The target was a rhodanese domain-containing protein from Bacillota: MSNTTNRLNYLQAVIDSQLSPTDIMMAESQHPGKFFHVDVRIAPSKMKGQKVIGALEIPLNELPTRLDELPKDKTIIVSTWGATCSLAKSASIILIQAGFDVLELSGGVALWQEFEFPTEDSTYL

The starting binder was a nanobody, numbered here sequentially along its chain: QVQLVESGGGLVQAGGSLRLSCAASGFTVSTSAIYWYRQAPGKEREWVAAIIGRKAFIEYADSVKGRFTISRDNAKNTVYLQMNSLKPEDTAVYYCYVWKRDGYWGQGTQVTVSA

In silico complex, binder last:
Amino acid sequence: MSNTTNRLNYLQAVIDSQLSPTDIMMAESQHPGKFFHVDVRIAPSKMKGQKVIGALEIPLNELPTRLDELPKDKTIIVSTWGATCSLAKSASIILIQAGFDVLELSGGVALWQEFEFPTEDSTYL
Amino acid sequence: QVQLVESGGGLVQAGGSLRLSCAASGFTVSTSAIYWYRQAPGKEREWVAAIIGRKAFIEYADSVKGRFTISRDNAKNTVYLQMNSLKPEDTAVYYCYVWKRDGYWGQGTQVTVSA
Repeated sequence: MSNTTNRLNYLQAVIDSQLSPTDIMMAESQHPGKFFHVDVRIAPSKMKGQKVIGALEIPLNELPTRLDELPKDKTIIVSTWGATCSLAKSASIILIQAGFDVLELSGGVALWQEFEFPTEDSTYL
Repeated sequence: QVQLVESGGGLVQAGGSLRLSCAASGFTVSTSAIYWYRQAPGKEREWVAAIIGRKAFIEYADSVKGRFTISRDNAKNTVYLQMNSLKPEDTAVYYCYVWKRDGYWGQGTQVTVSA
């Protein structure tokens, strides 16, 4: 059944393309220094509040023109607001097409903050 | 400047215990991701334990679960690794590691477990 096959492909792609906050922290333990975080939320810093520690802030609408700021030898972890926000998926498409290795932070900054994992202030003007 | 200094290593007989310390400066351990690693002679460095963030999310490598306990004293800005029921296979240099924008390693402390 093509509908069942499409649904299985979608579910597998989600599993392969996302890491939970705990998975990301454990992946860093297995591969120290191999990950680079990018925050693609489109908002003033006051509205964003906190970001994943170390994340470079590149709003999605700016990403196509700022790809040269990203390391090509690391896996890019893309974060957005939360689980229902598709900005990180759109960013991931751009990054994959540009040749980057990319994973999405599952649950976005919201879930990261719920776990109280390391953050810092958003400062992008 | 971020700095990590390990101490507490030494020689111990199998079945014994040691407590390692990782003194941190230049950042706050309670809001950081801190990891213990070890490297035995001729082997790659391997992850041992982690303590992460304000809620102290903790995980261990399977090889040390039930024997090792990671903890921290936030007032002293120090992370500990309590190692019990030590085996000769635990012989290694033990390192602490913090991940921020970049990763930072300590100098390591030698643990030797004799049969």

The site combined a helical stretch of the target around Met25 and Ser29, the region around Ile53, and a helix end and loop running from Glu114 to Pro118. The nanobody met it with its three CDR loops and part of its framework. All structures and binding outcomes here came from computer prediction rather than measurement. Each round altered the parent, meaning the best design so far.

## Round 1: positions 52 and 100

The binder's Ile52 (CDR2), which lay against the target's Met25 and Phe117, went to Leu, and Lys100 (CDR3), which grazed the target's Ile53, went to Gly. This binder was predicted to outperform the parent by a wide margin and replaced it.

Leu52 kept only Met25, while the binder's Trp99 shifted from the target's His37 to Pro118 and its Arg54 settled against Glu116. Glycine's flexibility or leucine's different branching may have helped the loops seat, but neither was tested alone.

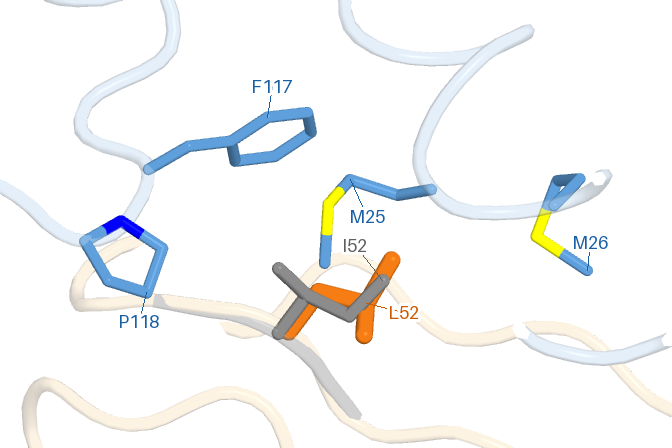
Ile52 to Leu near Met25 and Phe117, with the old side chain gray, the new one orange and target residues blue. These views use one predicted model apiece and draw its polar contacts as dashes; the description keeps to bonds found in a majority of the models.

## Round 2: positions 55 and 56

In CDR2, Lys55 went to Arg and Ala56 to Ser. The lysine had hydrogen-bonded to the target's Glu114 backbone and leaned on Glu116, while the alanine had no lasting contact. Predicted binding fell sharply.

Arg55 only skimmed Glu114 through Glu116, and Ser56 found no steady partner. The lost hydrogen bond may have mattered, though either substitution could have displaced the loop.

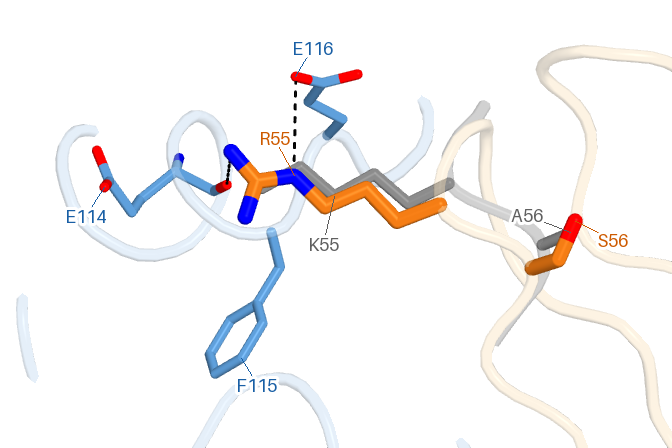
Lys55 to Arg and Ala56 to Ser, with target Glu114, Phe115 and Glu116.

## Round 3: positions 53 and 59

Also in CDR2, Gly53, which brushed the target's Glu116, went to Lys, and Glu59, which rested on Met26, went to Leu. Against the parent, the variant lost heavily on predicted affinity.

No reliable bound structure emerged. Leucine ordinarily suits a methionine neighbor, so crowding at the former glycine was one possible cause.

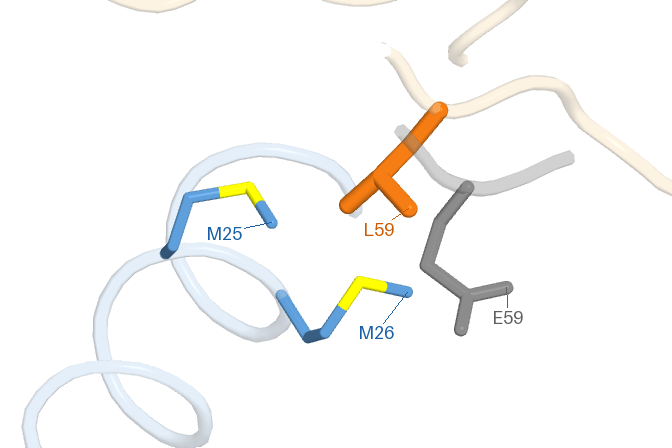
Glu59 to Leu beside target Met25 and Met26.

## Round 4: positions 35 and 101

Tyr35 (CDR1) went to Asp and Arg101 (CDR3) to Lys. The tyrosine had hydrogen-bonded to the target's Met25 backbone and touched Ser29. The arginine had lain against Gly54, near the like-charged Lys51, and formed a salt bridge with Glu120. The resulting binder was predicted to underperform the parent badly.

Its placement was uncertain. Aspartate was probably too short to take over tyrosine's hydrogen bond.

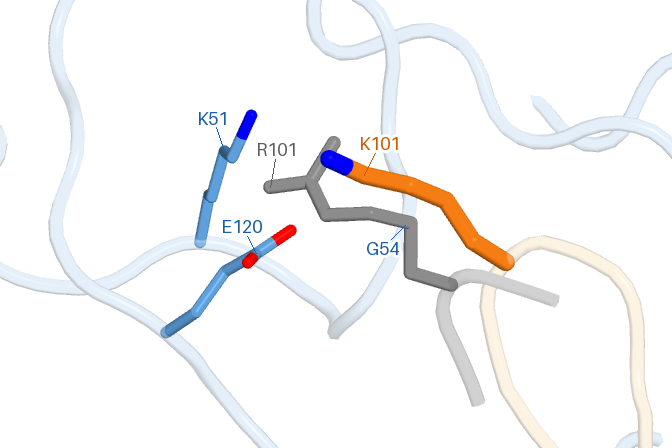
Arg101 to Lys among target Lys51, Gly54 and Glu120.

## Round 5: positions 32 and 59

Ser32 (CDR1), at the edge of the target's Pro118, went to His, and Glu59, against Met26, went to Lys. Computed binding dropped steeply.

With no dependable complex to inspect, both the added bulk and the charge reversal remained suspects.

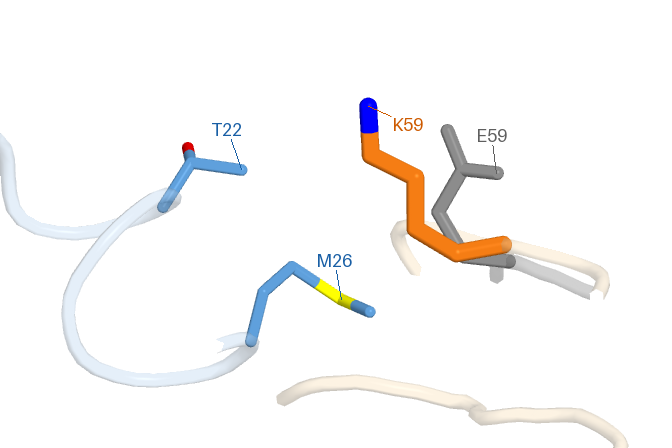
Glu59 to Lys near target Thr22 and Met26.

## Round 6: positions 55 and 100

Lys55, hydrogen-bonded to the target's Glu114, went to His, and Gly100, just reaching Ile53, went to Arg. The variant trailed far behind the parent in expected affinity.

The prediction did not settle on an arrangement. Histidine, shorter and mostly neutral, may have served this acidic patch poorly, and arginine may have constrained CDR3.

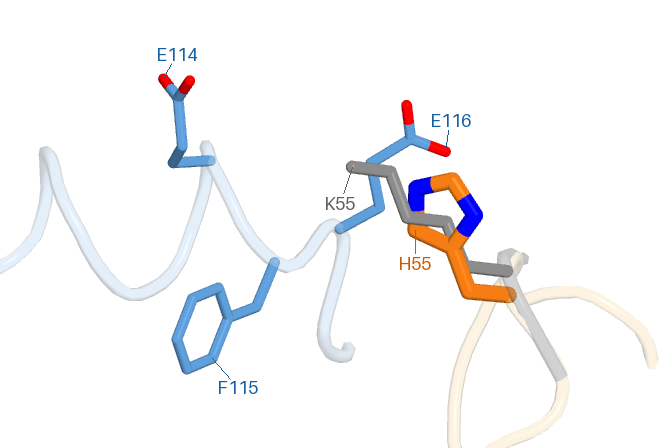
Lys55 to His facing target Glu114, Phe115 and Glu116.

## Round 7: positions 54 and 100

Arg54 (CDR2) went to Pro, and Gly100, beside the target's Ile53, went to Ser. The arginine had held the target's Glu116 through both a salt bridge and a backbone-to-backbone hydrogen bond. This pair was predicted to bind much more weakly than the parent.

The docking was unreliable, but proline has neither a charge nor a backbone NH, so it plausibly disrupted that grip.

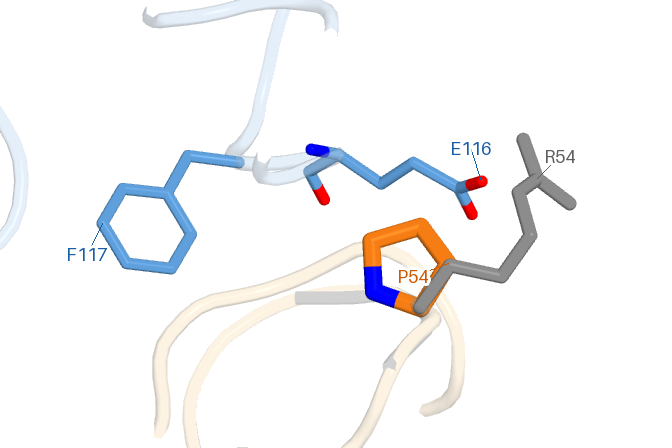
Arg54 to Pro near target Glu116 and Phe117, with the variant overlaid on the parent's pose.

## Round 8: positions 57 and 100

Phe57 (CDR2), which sat against the target's Thr22, went to Leu, and Gly100, near Ile53, went to Glu. Modelled binding went down a long way.

No trustworthy structure showed whether the missing ring or the new acid was responsible.

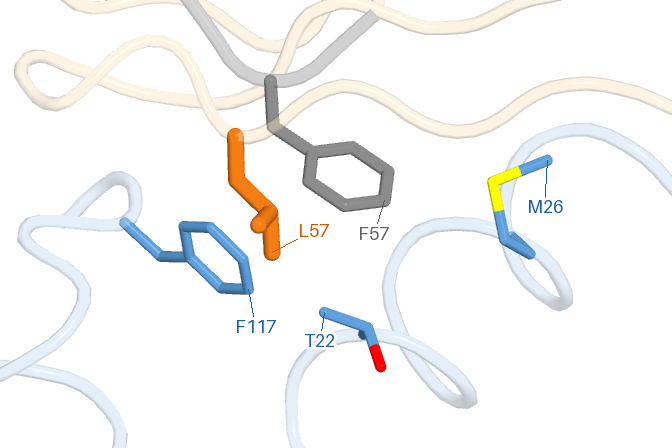
Phe57 to Leu, with target Thr22, Met26 and Phe117.

## Round 9: positions 32 and 35

In CDR1, Ser32, grazing the target's Pro118, went to Pro, and Tyr35, bonded to the Met25 backbone, went to Glu. The parent won easily on predicted affinity.

The variant could not be placed with confidence. An acid near the target's Glu28 may have been a poor exchange for a ring, and proline may have distorted the loop.

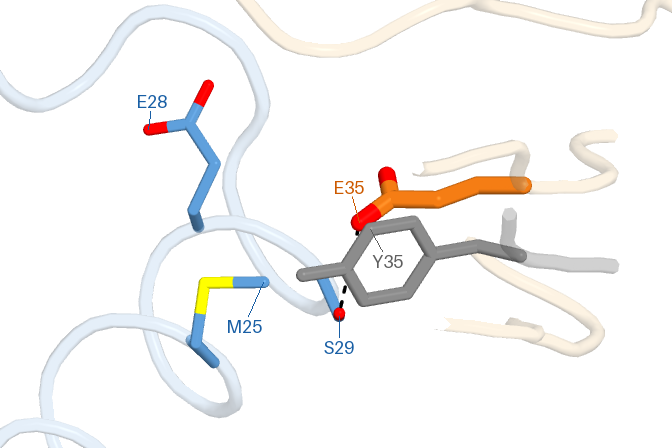
Tyr35 to Glu beside target Met25, Glu28 and Ser29.

## Round 10: positions 52 and 100

Leu52, against the target's Met25, went back to Ile, and Gly100, in light contact with Ile53, went to Tyr. This binder was expected to fall well short of the parent.

Ile52 regained Phe117 and Tyr100 lay against Ile53, while the binder's Trp99 moved from Pro118 back to His37. Much of round 1 was thus undone, suggesting that loop seating mattered more than added contact.

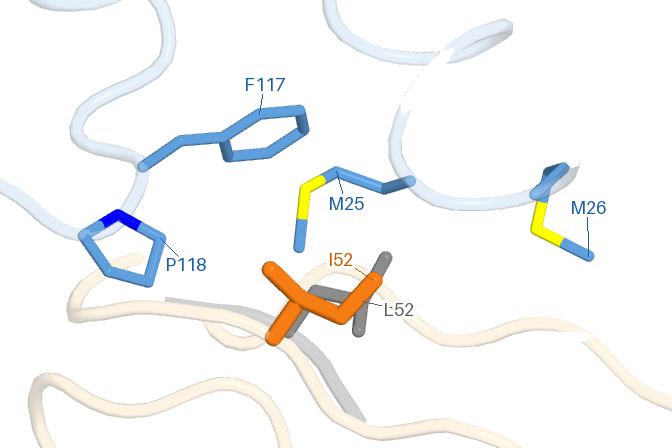
Leu52 to Ile near target Met25, Phe117 and Pro118.

## Round 11: positions 100 and 102

In CDR3, Gly100, next to the target's Ile53, went to Arg, and Asp102, which had no steady partner, went to Glu. Predicted binding declined greatly.

The binding mode was unresolved. Every replacement of Gly100 had accompanied a large loss, hinting that the loop favored glycine, although each came with a second substitution.

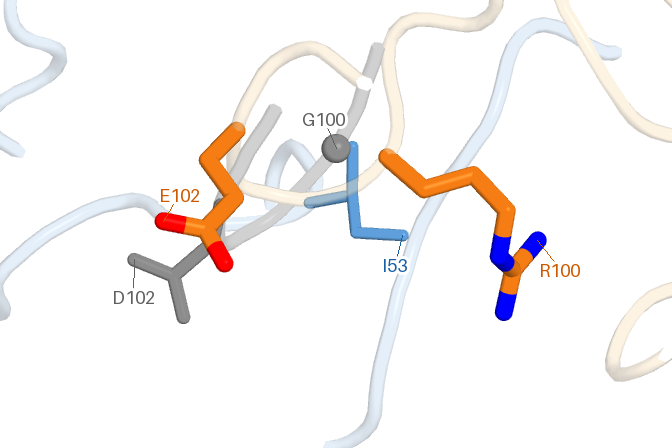
Gly100 to Arg and Asp102 to Glu, with target Ile53.

## Round 12: positions 52 and 101

Leu52, on the target's Met25, went to Met, and Arg101, among Lys51, Gly54 and Glu120, went to His. The variant roughly tied on predicted affinity, and the parent stayed.

Met52 still touched Met25, His101 kept Gly54, and the binder's Trp99 picked up His37. Losing the Glu120 salt bridge may have been offset by relief from the repulsion with Lys51.

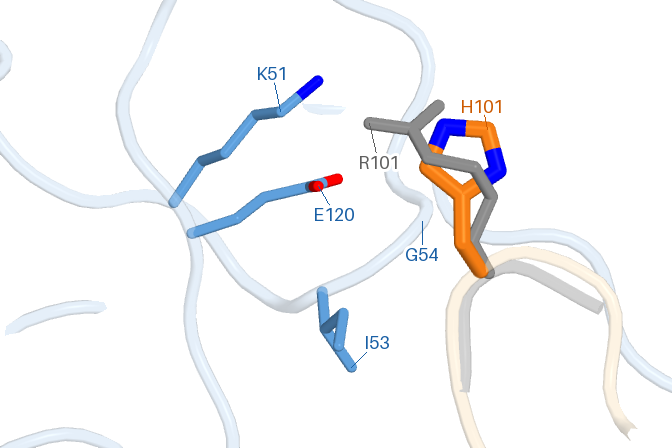
Arg101 to His among target Lys51, Gly54 and Glu120.

## Round 13: positions 35 and 97

Tyr35, on the target's Met25 and Ser29, went to Val, and Tyr97 (CDR3), on Pro32, went to Leu. The binder carrying both was computed to bind far less well than the parent.

No convincing complex formed. The smaller side chains probably left gaps, and valine could not supply the hydrogen bond to Met25.

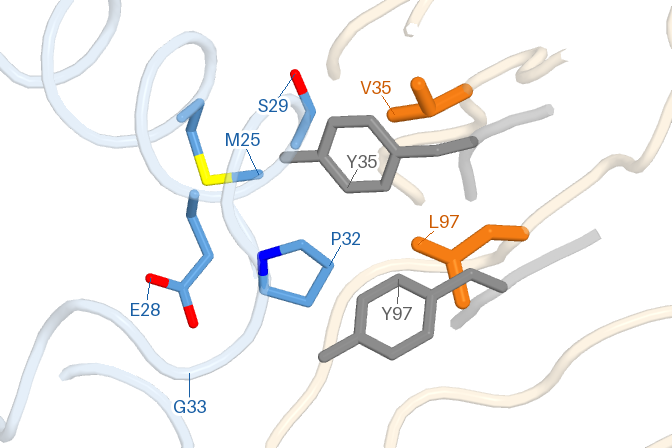
Tyr35 to Val and Tyr97 to Leu near target Met25, Ser29 and Pro32.

## Round 14: positions 55 and 99

Lys55, against the target's Glu114 and Glu116, went to Arg. Trp99 (CDR3), nestled among Met25, Glu28, Ile53, Trp112 and Pro118, went to Phe. Predicted binding went up, and this became the parent.

Arg55 kept the Glu114 hydrogen bond and added a salt bridge to Glu116, while Phe99 traded Pro118 for His37. The binder's Tyr35 and Tyr37 gained contacts with Glu28, and Arg101 exchanged its Glu120 salt bridge for a hydrogen bond to the Gly54 backbone. The smaller ring may have allowed a closer fit. Arg55 had also appeared in round 2's loss, so its value seemed to depend on context.

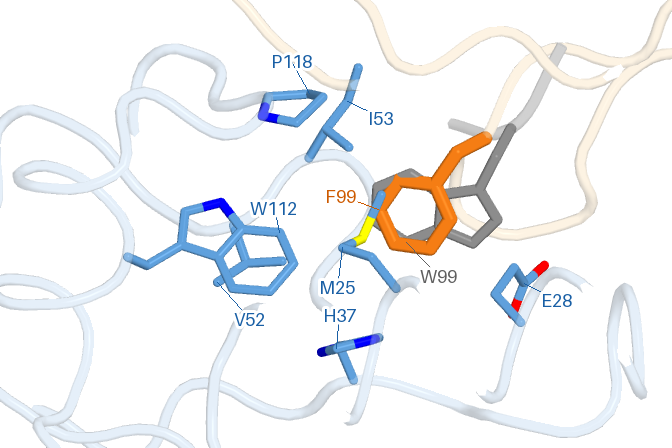
Trp99 to Phe among target Met25, Glu28, His37, Ile53 and Trp112.

## Round 15: positions 55 and 57

Arg55, holding the target's Glu114 and Glu116, went to Phe, and Phe57, now against Phe115 and Phe117, went to Tyr. The variant lost by a large margin on modelled affinity.

Its position was too uncertain to read. Phenylalanine could not replace arginine's polar bonds, and tyrosine's hydroxyl may have been unwelcome among the target's rings.

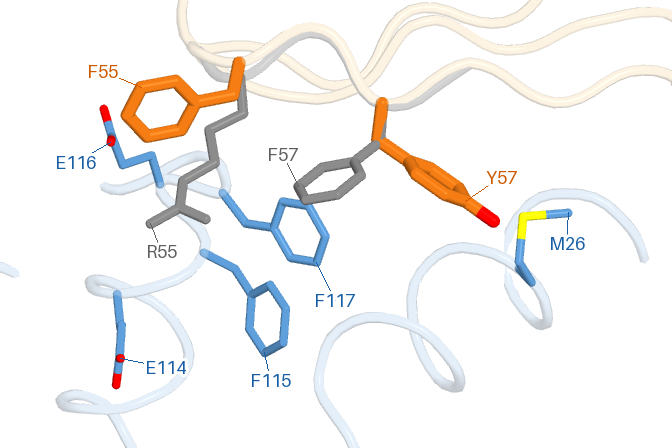
Arg55 to Phe and Phe57 to Tyr near target Glu114 through Phe117, overlaid on the parent's pose.

## Round 16: positions 55 and 97

Arg55, salt-bridged to the target's Glu116, went back to Lys. Tyr97, which hydrogen-bonded to Glu28 and touched Pro32, went to Trp. This binder was predicted to underperform the parent.

Lys55 kept the Glu114 hydrogen bond but not the salt bridge, Trp97 retained only Pro32, and the binder's Arg101 left Gly54. Those missing polar links likely contributed.

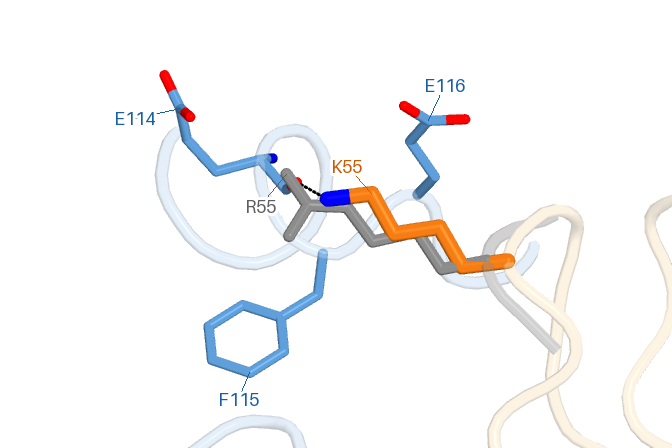
Arg55 to Lys facing target Glu114, Phe115 and Glu116.

## Round 17: positions 32 and 33

Ser32, which skimmed the target's Pro118, went to Glu, and Ala33, which sat against it, went to Val. Expected binding fell markedly.

There was no credible structure, but this corner of CDR1 may have lacked room for larger side chains.

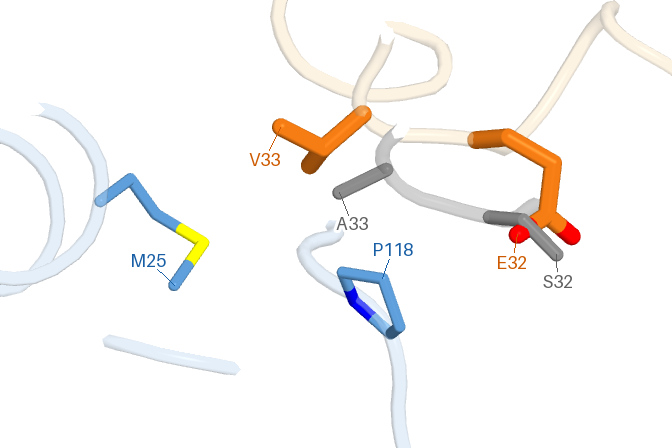
Ser32 to Glu and Ala33 to Val near target Met25 and Pro118.

## Round 18: positions 54 and 99

Arg54, paired with the target's Glu116, went to Ala, and Phe99, in the pocket between Met25, His37 and Trp112, went back to Trp. The variant lost to the parent on predicted affinity.

Ala54 preserved the backbone hydrogen bond but not the salt bridge. Trp99 swapped His37 for Pro118, and the binder's Tyr35 and Tyr37 lost Glu28, consistent with the larger ring loosening the fit.

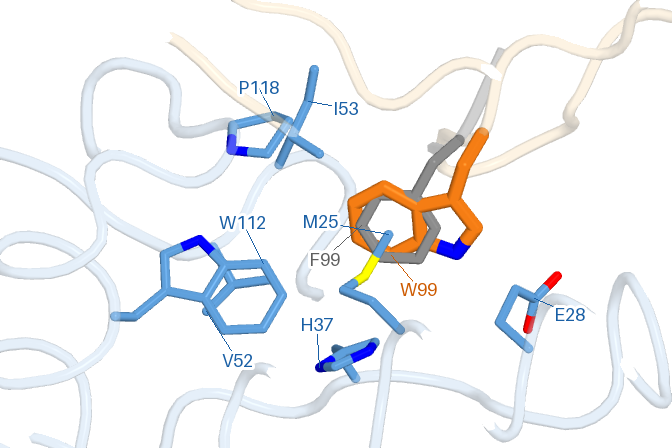
Phe99 to Trp among target Met25, Glu28, His37, Trp112 and Pro118.

## What the target wanted

The best design came from round 14 and carried Ile52 to Leu, Lys55 to Arg, Trp99 to Phe and Lys100 to Gly. It was predicted to bind far better than the start, with a confidently modelled interface: QVQLVESGGGLVQAGGSLRLSCAASGFTVSTSAIYWYRQAPGKEREWVAAILGRRAFIEYADSVKGRFTISRDNAKNTVYLQMNSLKPEDTAVYYCYVFGRDGYWGQGTQVTVSA

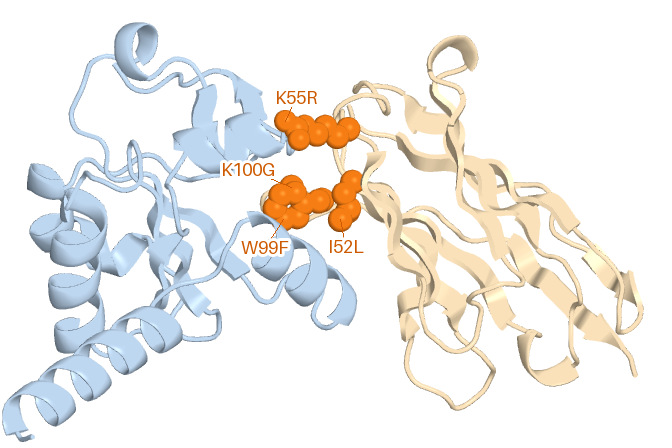
The final complex, with the target pale blue, the binder pale orange and the side chains that differ from the start as orange spheres.

The predictions favored an aromatic face against the target's Met25 to Pro32 stretch. The binder's Tyr35, Tyr37 and Tyr97 supplied both packing and hydrogen bonds, framework Trp47 and Trp105 flanked them, and Phe99 occupied the pocket by His37 and Trp112. In CDR2, they favored arginines at 54 and 55 for the target's Glu116, leucine or perhaps methionine at 52 for Met25, and phenylalanine at 57 for Phe115 and Phe117. Small residues at 32, 33 and 53 and glycine at 100 were preferred, while 101 appeared more forgiving.

They disfavored small or acidic replacements for Tyr35, proline at 54, uncharged rings at 55, replacing Glu59 and restoring bulk at 100. Since substitutions always came in pairs, each of these preferences remained an inference.